# Minibinder variants against a Catellatospora HEAT repeat protein

Target: MLYGPARSPLPQERRIAIFCTLHLLRQGQVEDTFALAEILAGDDHLMLASTTGGMLREAGKTDRARLLDYLDRNAATAPRVLLRAAIEHLEPEQRRHYLAFGR

Starting binder: GLSWKEIKKKLLKKYRKKFSPDVVKAVEEFVNSFRPQASIVLEALDKGKSKEEIVKLLKEKGGNYSDDFFKGLTEIIMLGFSEDDSSLLN

All structures and changes in binding described here are computed predictions, not measurements.

## Tyrosine 65 to valine, aspartate 68 to isoleucine, glycine 72 to phenylalanine, leucine 73 to isoleucine

How do these replacements in and near binder helix 5 fare?

Predicted affinity decreases sharply. Phe72 reaches target Phe19 and Met55, but Val65 loses the hydrogen bond to target Arg26, and Ile68 the salt bridge to target Arg57. The polar losses may outweigh the added packing.

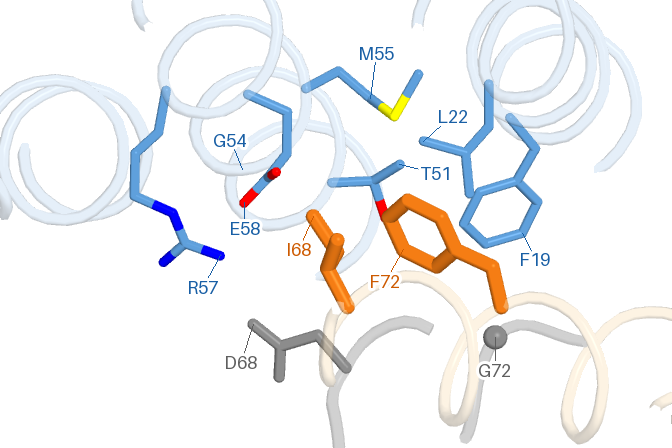
Glycine 72 to phenylalanine and aspartate 68 to isoleucine (old side chains gray, new orange) near target Phe19, Met55 and Arg57 (blue). Dashes in these pictures mark polar contacts in a single prediction; the text goes by what most predictions agree on, which may be fewer bonds.

## Serine 20 to alanine

What happens when this binder loop loses a hydroxyl?

The variant is a far poorer predicted binder, and its placement on the target is uncertain. Ser20 hydrogen-bonds to target Glu13 through its backbone, which alanine retains, so that contact alone offers no explanation.

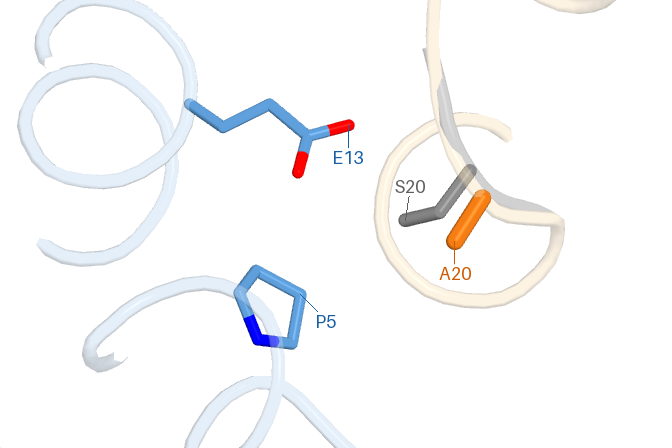
Serine 20 to alanine, overlaid on the earlier pose, near target Pro5 and Glu13.

## Phenylalanine 69 to methionine

How does a flexible side chain do here in helix 5?

It is predicted to improve binding, and this variant becomes the current lead. Phenylalanine contacts only target Leu22, whereas methionine also reaches Phe19, Gly54, Met55 and Glu58. An unbranched chain probably fits between these residues better than a rigid ring.

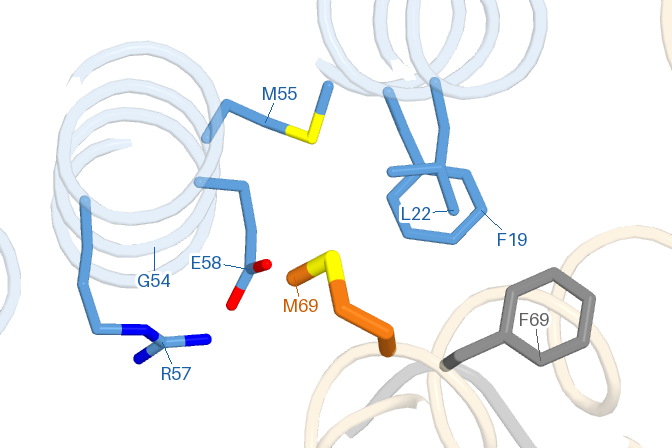
Phenylalanine 69 to methionine among target Phe19, Leu22 and Met55.

## Glutamate 29 to leucine, methionine 69 to phenylalanine, glycine 80 to alanine

What if the ring returns with two other replacements?

The combination is predicted to be deleterious. Phe69 again touches only target Leu22, a likely cost, while Leu29 merely grazes target His23 and Ala80 makes no lasting contact.

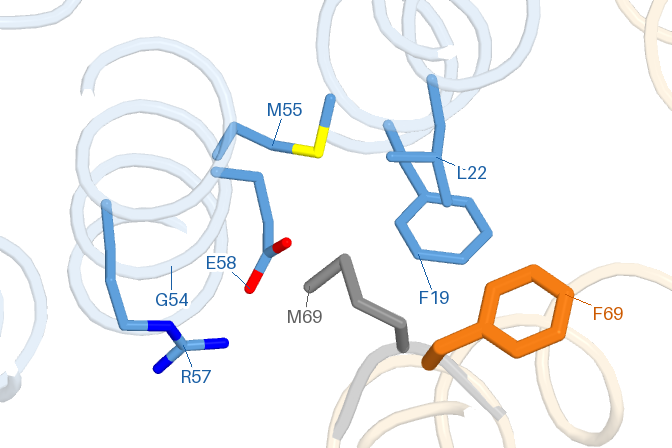
Methionine 69 to phenylalanine near target Phe19, Leu22 and Met55.

## Tyrosine 15 to leucine, leucine 73 to lysine, leucine 79 to glutamate

What follows from altering helix 1 and adding charges to helix 5?

Predicted affinity decreases. Binder positions 15 and 79 lose contact with target Ile16 and Gln12, respectively. Lys73 still meets target Phe19, although a charge may suit that nonpolar patch poorly.

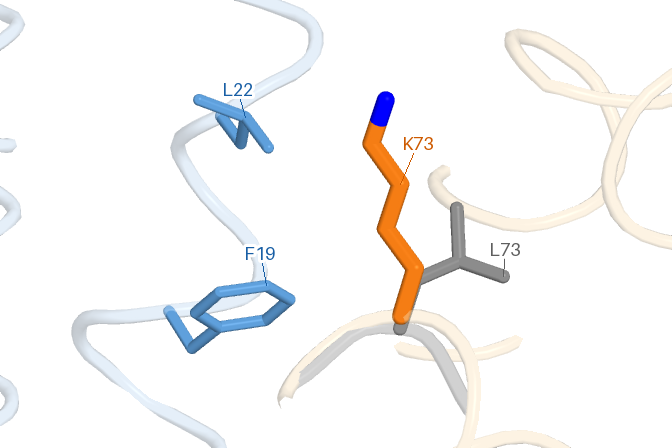
Leucine 73 to lysine beside target Phe19 and Leu22.

## Alanine 26 to leucine, glutamate 29 to proline, phenylalanine 30 to leucine

How does this reshaped helix 2 compare?

It is a better predicted binder and takes over as the current lead. Leu26 spans target Met1, Pro5, Ala17 and Cys20. Pro29 rests against target His23, which glutamate hardly reaches, and Leu30 keeps contact with target Phe19 and Cys20. Closer nonpolar packing may help, though no single replacement can be credited.

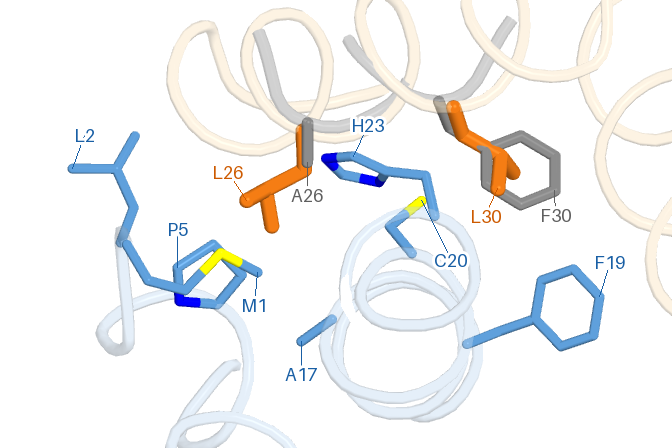
Phenylalanine 30 to leucine and alanine 26 to leucine near target Pro5, Phe19 and Cys20.

## Isoleucine 7 to lysine, proline 29 to aspartate, leucine 30 to phenylalanine, methionine 69 to phenylalanine

What do two charges and two restored rings bring?

They are predicted to impair binding. Asp29 scarcely meets target His23, and Phe69 retains only target Leu22; both losses plausibly contribute. Phe30 keeps leucine's partners, and Lys7 lies off the interface.

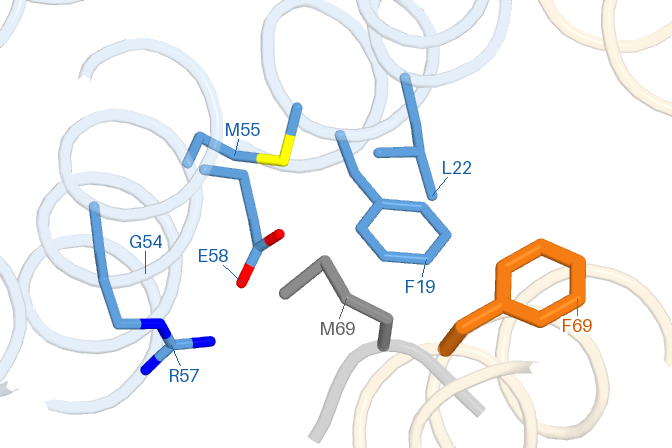
Methionine 69 to phenylalanine beside target Leu22, Gly54 and Met55.

## Glutamate 75 to aspartate

Does the length of this helix 5 acid matter?

Shortening it is predicted to be neutral, so the current lead stands. Either carboxylate forms a salt bridge with target Arg15.

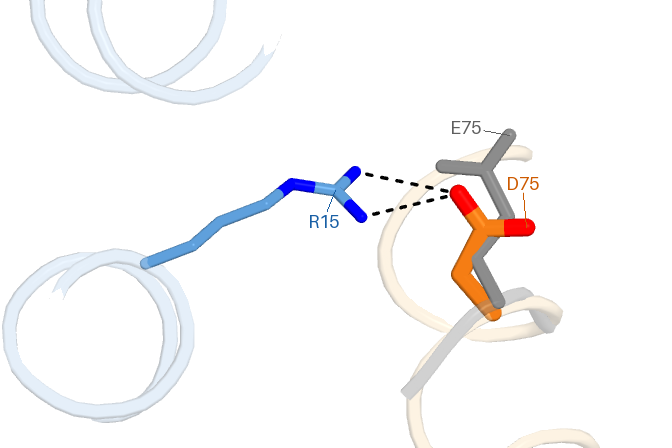
Glutamate 75 to aspartate opposite target Arg15.

## Glycine 72 to aspartate

What does another acid on helix 5 do?

Predicted affinity barely moves, and the replacement is not kept. Where glycine only brushes target Phe19, aspartate packs against it, pairs with Arg15 and hydrogen-bonds to Thr51. Lost contacts with target Met1 and Leu2, or the cost of shielding a charge from water, may offset these gains.

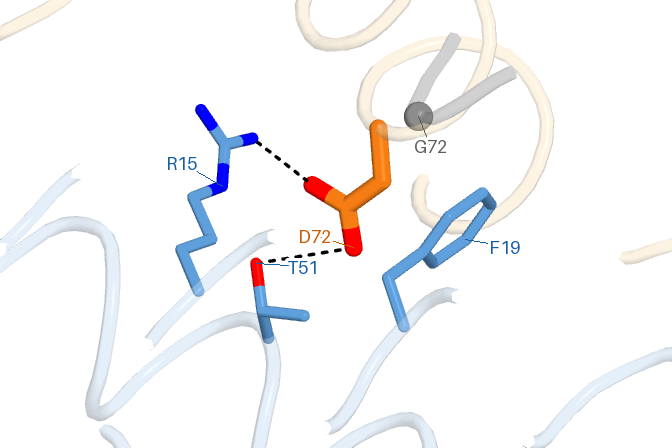
Glycine 72 to aspartate among target Arg15, Phe19 and Thr51.

## Leucine 73 to glycine

What if this helix 5 side chain is removed?

The replacement is predicted to be strongly deleterious. Packing against target Phe19 almost vanishes, and glycine may also loosen the binder's helix.

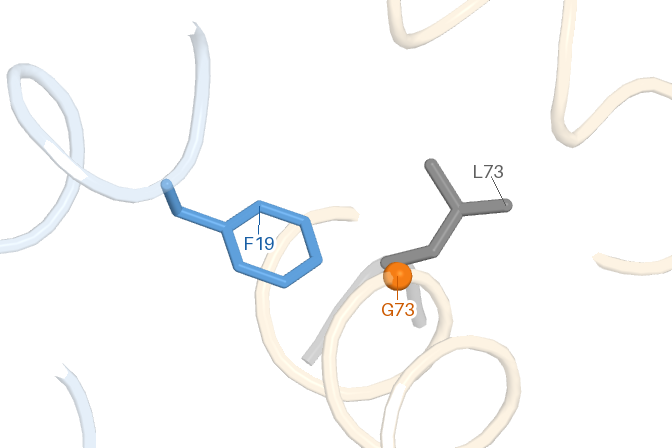
Leucine 73 to glycine beside target Phe19.

## Leucine 11 to phenylalanine, leucine 26 to alanine, glutamate 75 to aspartate, serine 87 to isoleucine

How do these scattered replacements add up?

Predicted affinity increases, making this variant the current lead. The contacts do not clearly explain why: Ala26 gives up most of leucine's packing, Asp75 keeps the bridge to target Arg15, and neither Phe11 nor Ile87 steadily touches the target. Binder Asn64 does gain a backbone hydrogen bond to target Lys61.

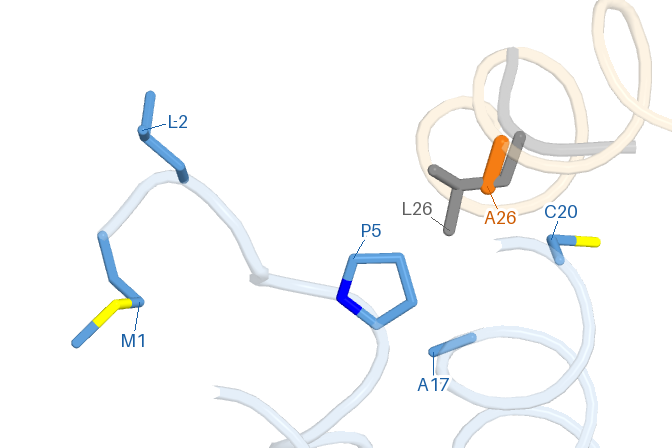
Leucine 26 to alanine near target Met1, Pro5, Ala17 and Cys20.

## Proline 29 to alanine

How does a conventional helix residue compare here?

It gives a poorer predicted binder. Both residues touch target His23, but binder Asn64 and Tyr65 lose contact with target Lys61 and Leu22, respectively, while other contacts form. Proline may influence how the binder sits.

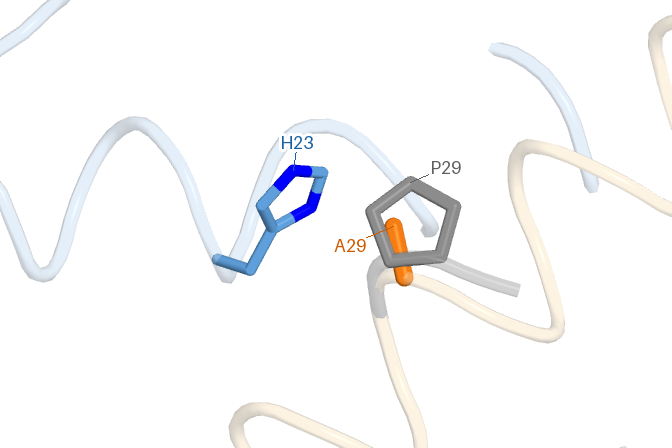
Proline 29 to alanine against target His23.

## Isoleucine 76 to valine

What comes of trimming one carbon in helix 5?

The change is predicted to be neutral and is not adopted. Valine loses target Ile16 but keeps Phe19, suggesting that the Ile16 contact is dispensable here.

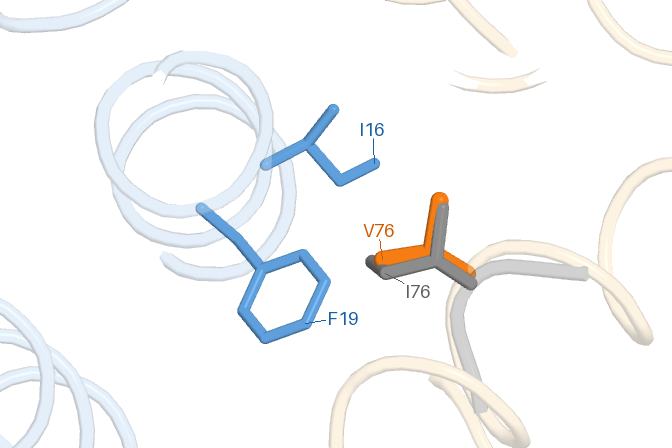
Isoleucine 76 to valine near target Ile16 and Phe19.

## Aspartate 22 to serine

What is the effect of removing this helix 2 charge?

Predicted affinity decreases steeply. Both residues touch target Pro5, so the local contact does not explain it. Farther along, binder Ser33 loses target His23 and Arg26, hinting at a shifted helix.

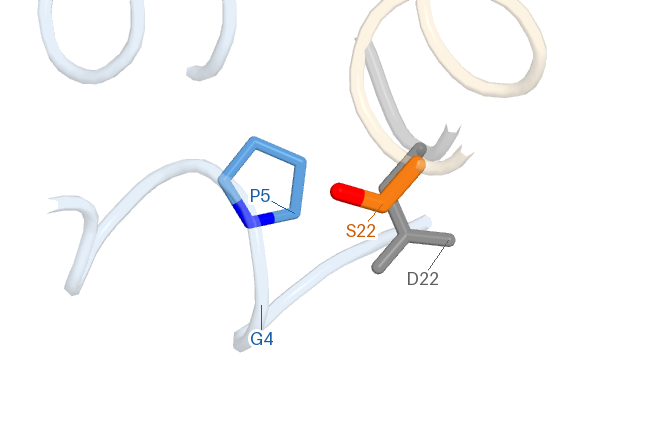
Aspartate 22 to serine near target Gly4 and Pro5.

## Valine 23 to arginine, serine 66 to glutamate, leucine 88 to histidine

How do these polar replacements in helix 2 and the loops fare?

They are predicted to impair binding severely, despite new salt bridges to target Glu13 and Lys61. Arg23 loses valine's contact with target Pro5, Glu66 risks repulsion from target Glu58 and Glu88, and His88 loses a backbone hydrogen bond to target Gln12.

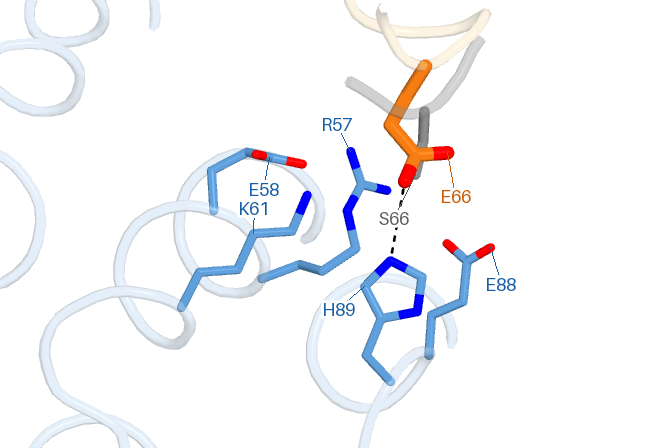
Serine 66 to glutamate near target Glu58, Lys61 and Glu88.

## Alanine 26 to leucine, leucine 30 to glutamine, aspartate 75 to asparagine

What results from pairing a larger residue 26 with two amides?

The set is predicted to be deleterious. Leu26 regains its broad packing, but uncharged Asn75 loses the salt bridge to target Arg15. Gln30 trades target Phe19 for hydrogen bonds to Cys20 and His23, which may be a poor exchange.

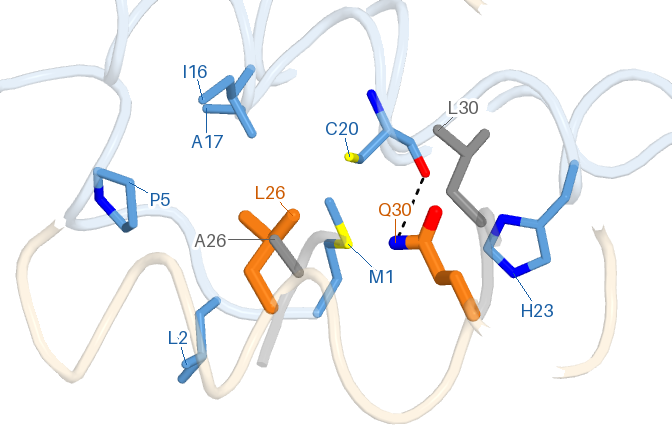
Leucine 30 to glutamine and alanine 26 to leucine near target Pro5, Cys20 and His23.

## Leucine 30 to glutamate

How does an acid alone behave at this helix 2 position?

The variant is a much poorer predicted binder. Glutamate hydrogen-bonds to the backbone of target Leu22 and His23 but abandons Phe19, while binder Ser33 loses its hydrogen bonds to target Arg26. This site appears to prefer a hydrophobic residue.

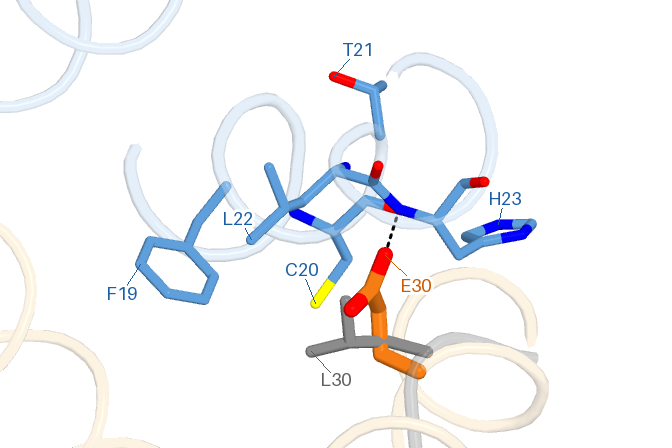
Leucine 30 to glutamate near target Phe19, Leu22 and His23.

## Phenylalanine 19 to asparagine

What happens with a small polar residue in this binder loop?

Predicted affinity decreases. The ring lies against target Glu13 and Ile16, whereas asparagine holds neither. Neighboring Ser20 also loses its backbone bond to target Glu13, so the ring may help position the loop.

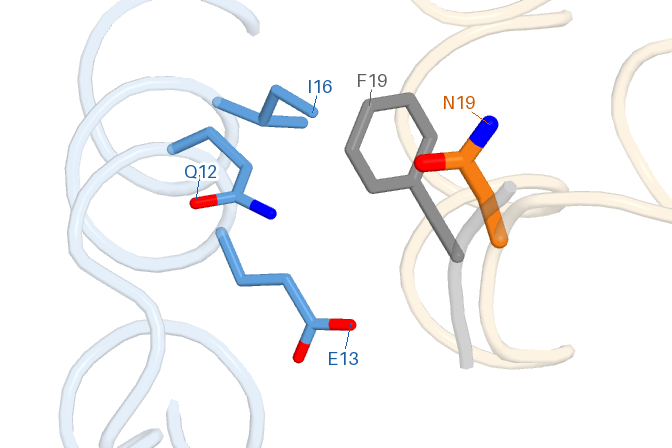
Phenylalanine 19 to asparagine near target Glu13 and Ile16.

## Aspartate 22 to leucine, phenylalanine 34 to isoleucine, aspartate 68 to asparagine, leucine 89 to threonine

What do two lost charges and two smaller loop residues do?

Together they are predicted to impair binding greatly. Asn68 exchanges the salt bridge to target Arg57 for hydrogen bonds to Ser50. Ile34 loses most packing against target Leu22 and Arg26, and Thr89 leaves target Gln12. Binder Leu22 still touches target Pro5, and the individual effects cannot be separated.

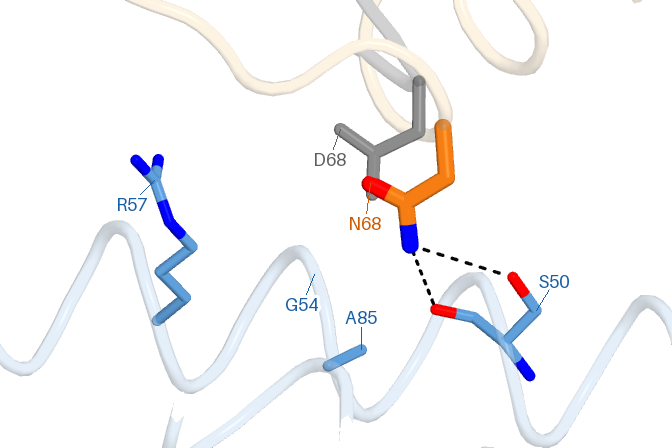
Aspartate 68 to asparagine near target Ser50 and Arg57.

## What the predictions favor

The best variant carries Phe11, Pro29, Leu30, Met69, Asp75 and Ile87, with alanine restored at 26. It is a far better predicted binder than the starting design, with a confidently modelled interface.

Its sequence: GLSWKEIKKKFLKKYRKKFSPDVVKAVEPLVNSFRPQASIVLEALDKGKSKEEIVKLLKEKGGNYSDDMFKGLTDIIMLGFSEDDSILLN

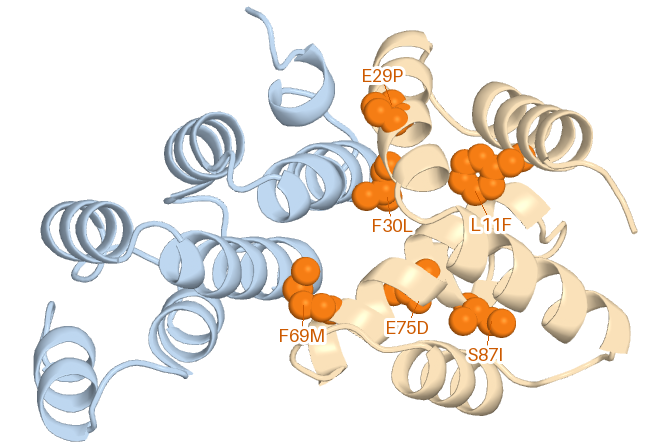
The final complex, with the target pale blue, the binder pale orange and side chains differing from the start as orange spheres.

The predictions favor hydrophobic cover around target Ile16, Phe19, Cys20 and Leu22. On the binder, that means flexible methionine at 69, leucine at 30 and 73, isoleucine or valine at 76 and phenylalanine at 19. Val23 and Phe34 extend this cover, though neither is tested alone.

Acids at binder positions 68 and 75 pair with target Arg57 and Arg15, and either length serves at 75. Binder Ser20, Asp22 and Pro29 are also favored, perhaps for structural reasons, while Ser33 hydrogen-bonds to target Arg26.

The predictions argue against a ring at binder position 69, polar residues at 19 or 30, glycine at 73 and, less certainly, an acid at 66. Extra polar contacts do not reliably raise predicted affinity, especially when they displace nonpolar packing.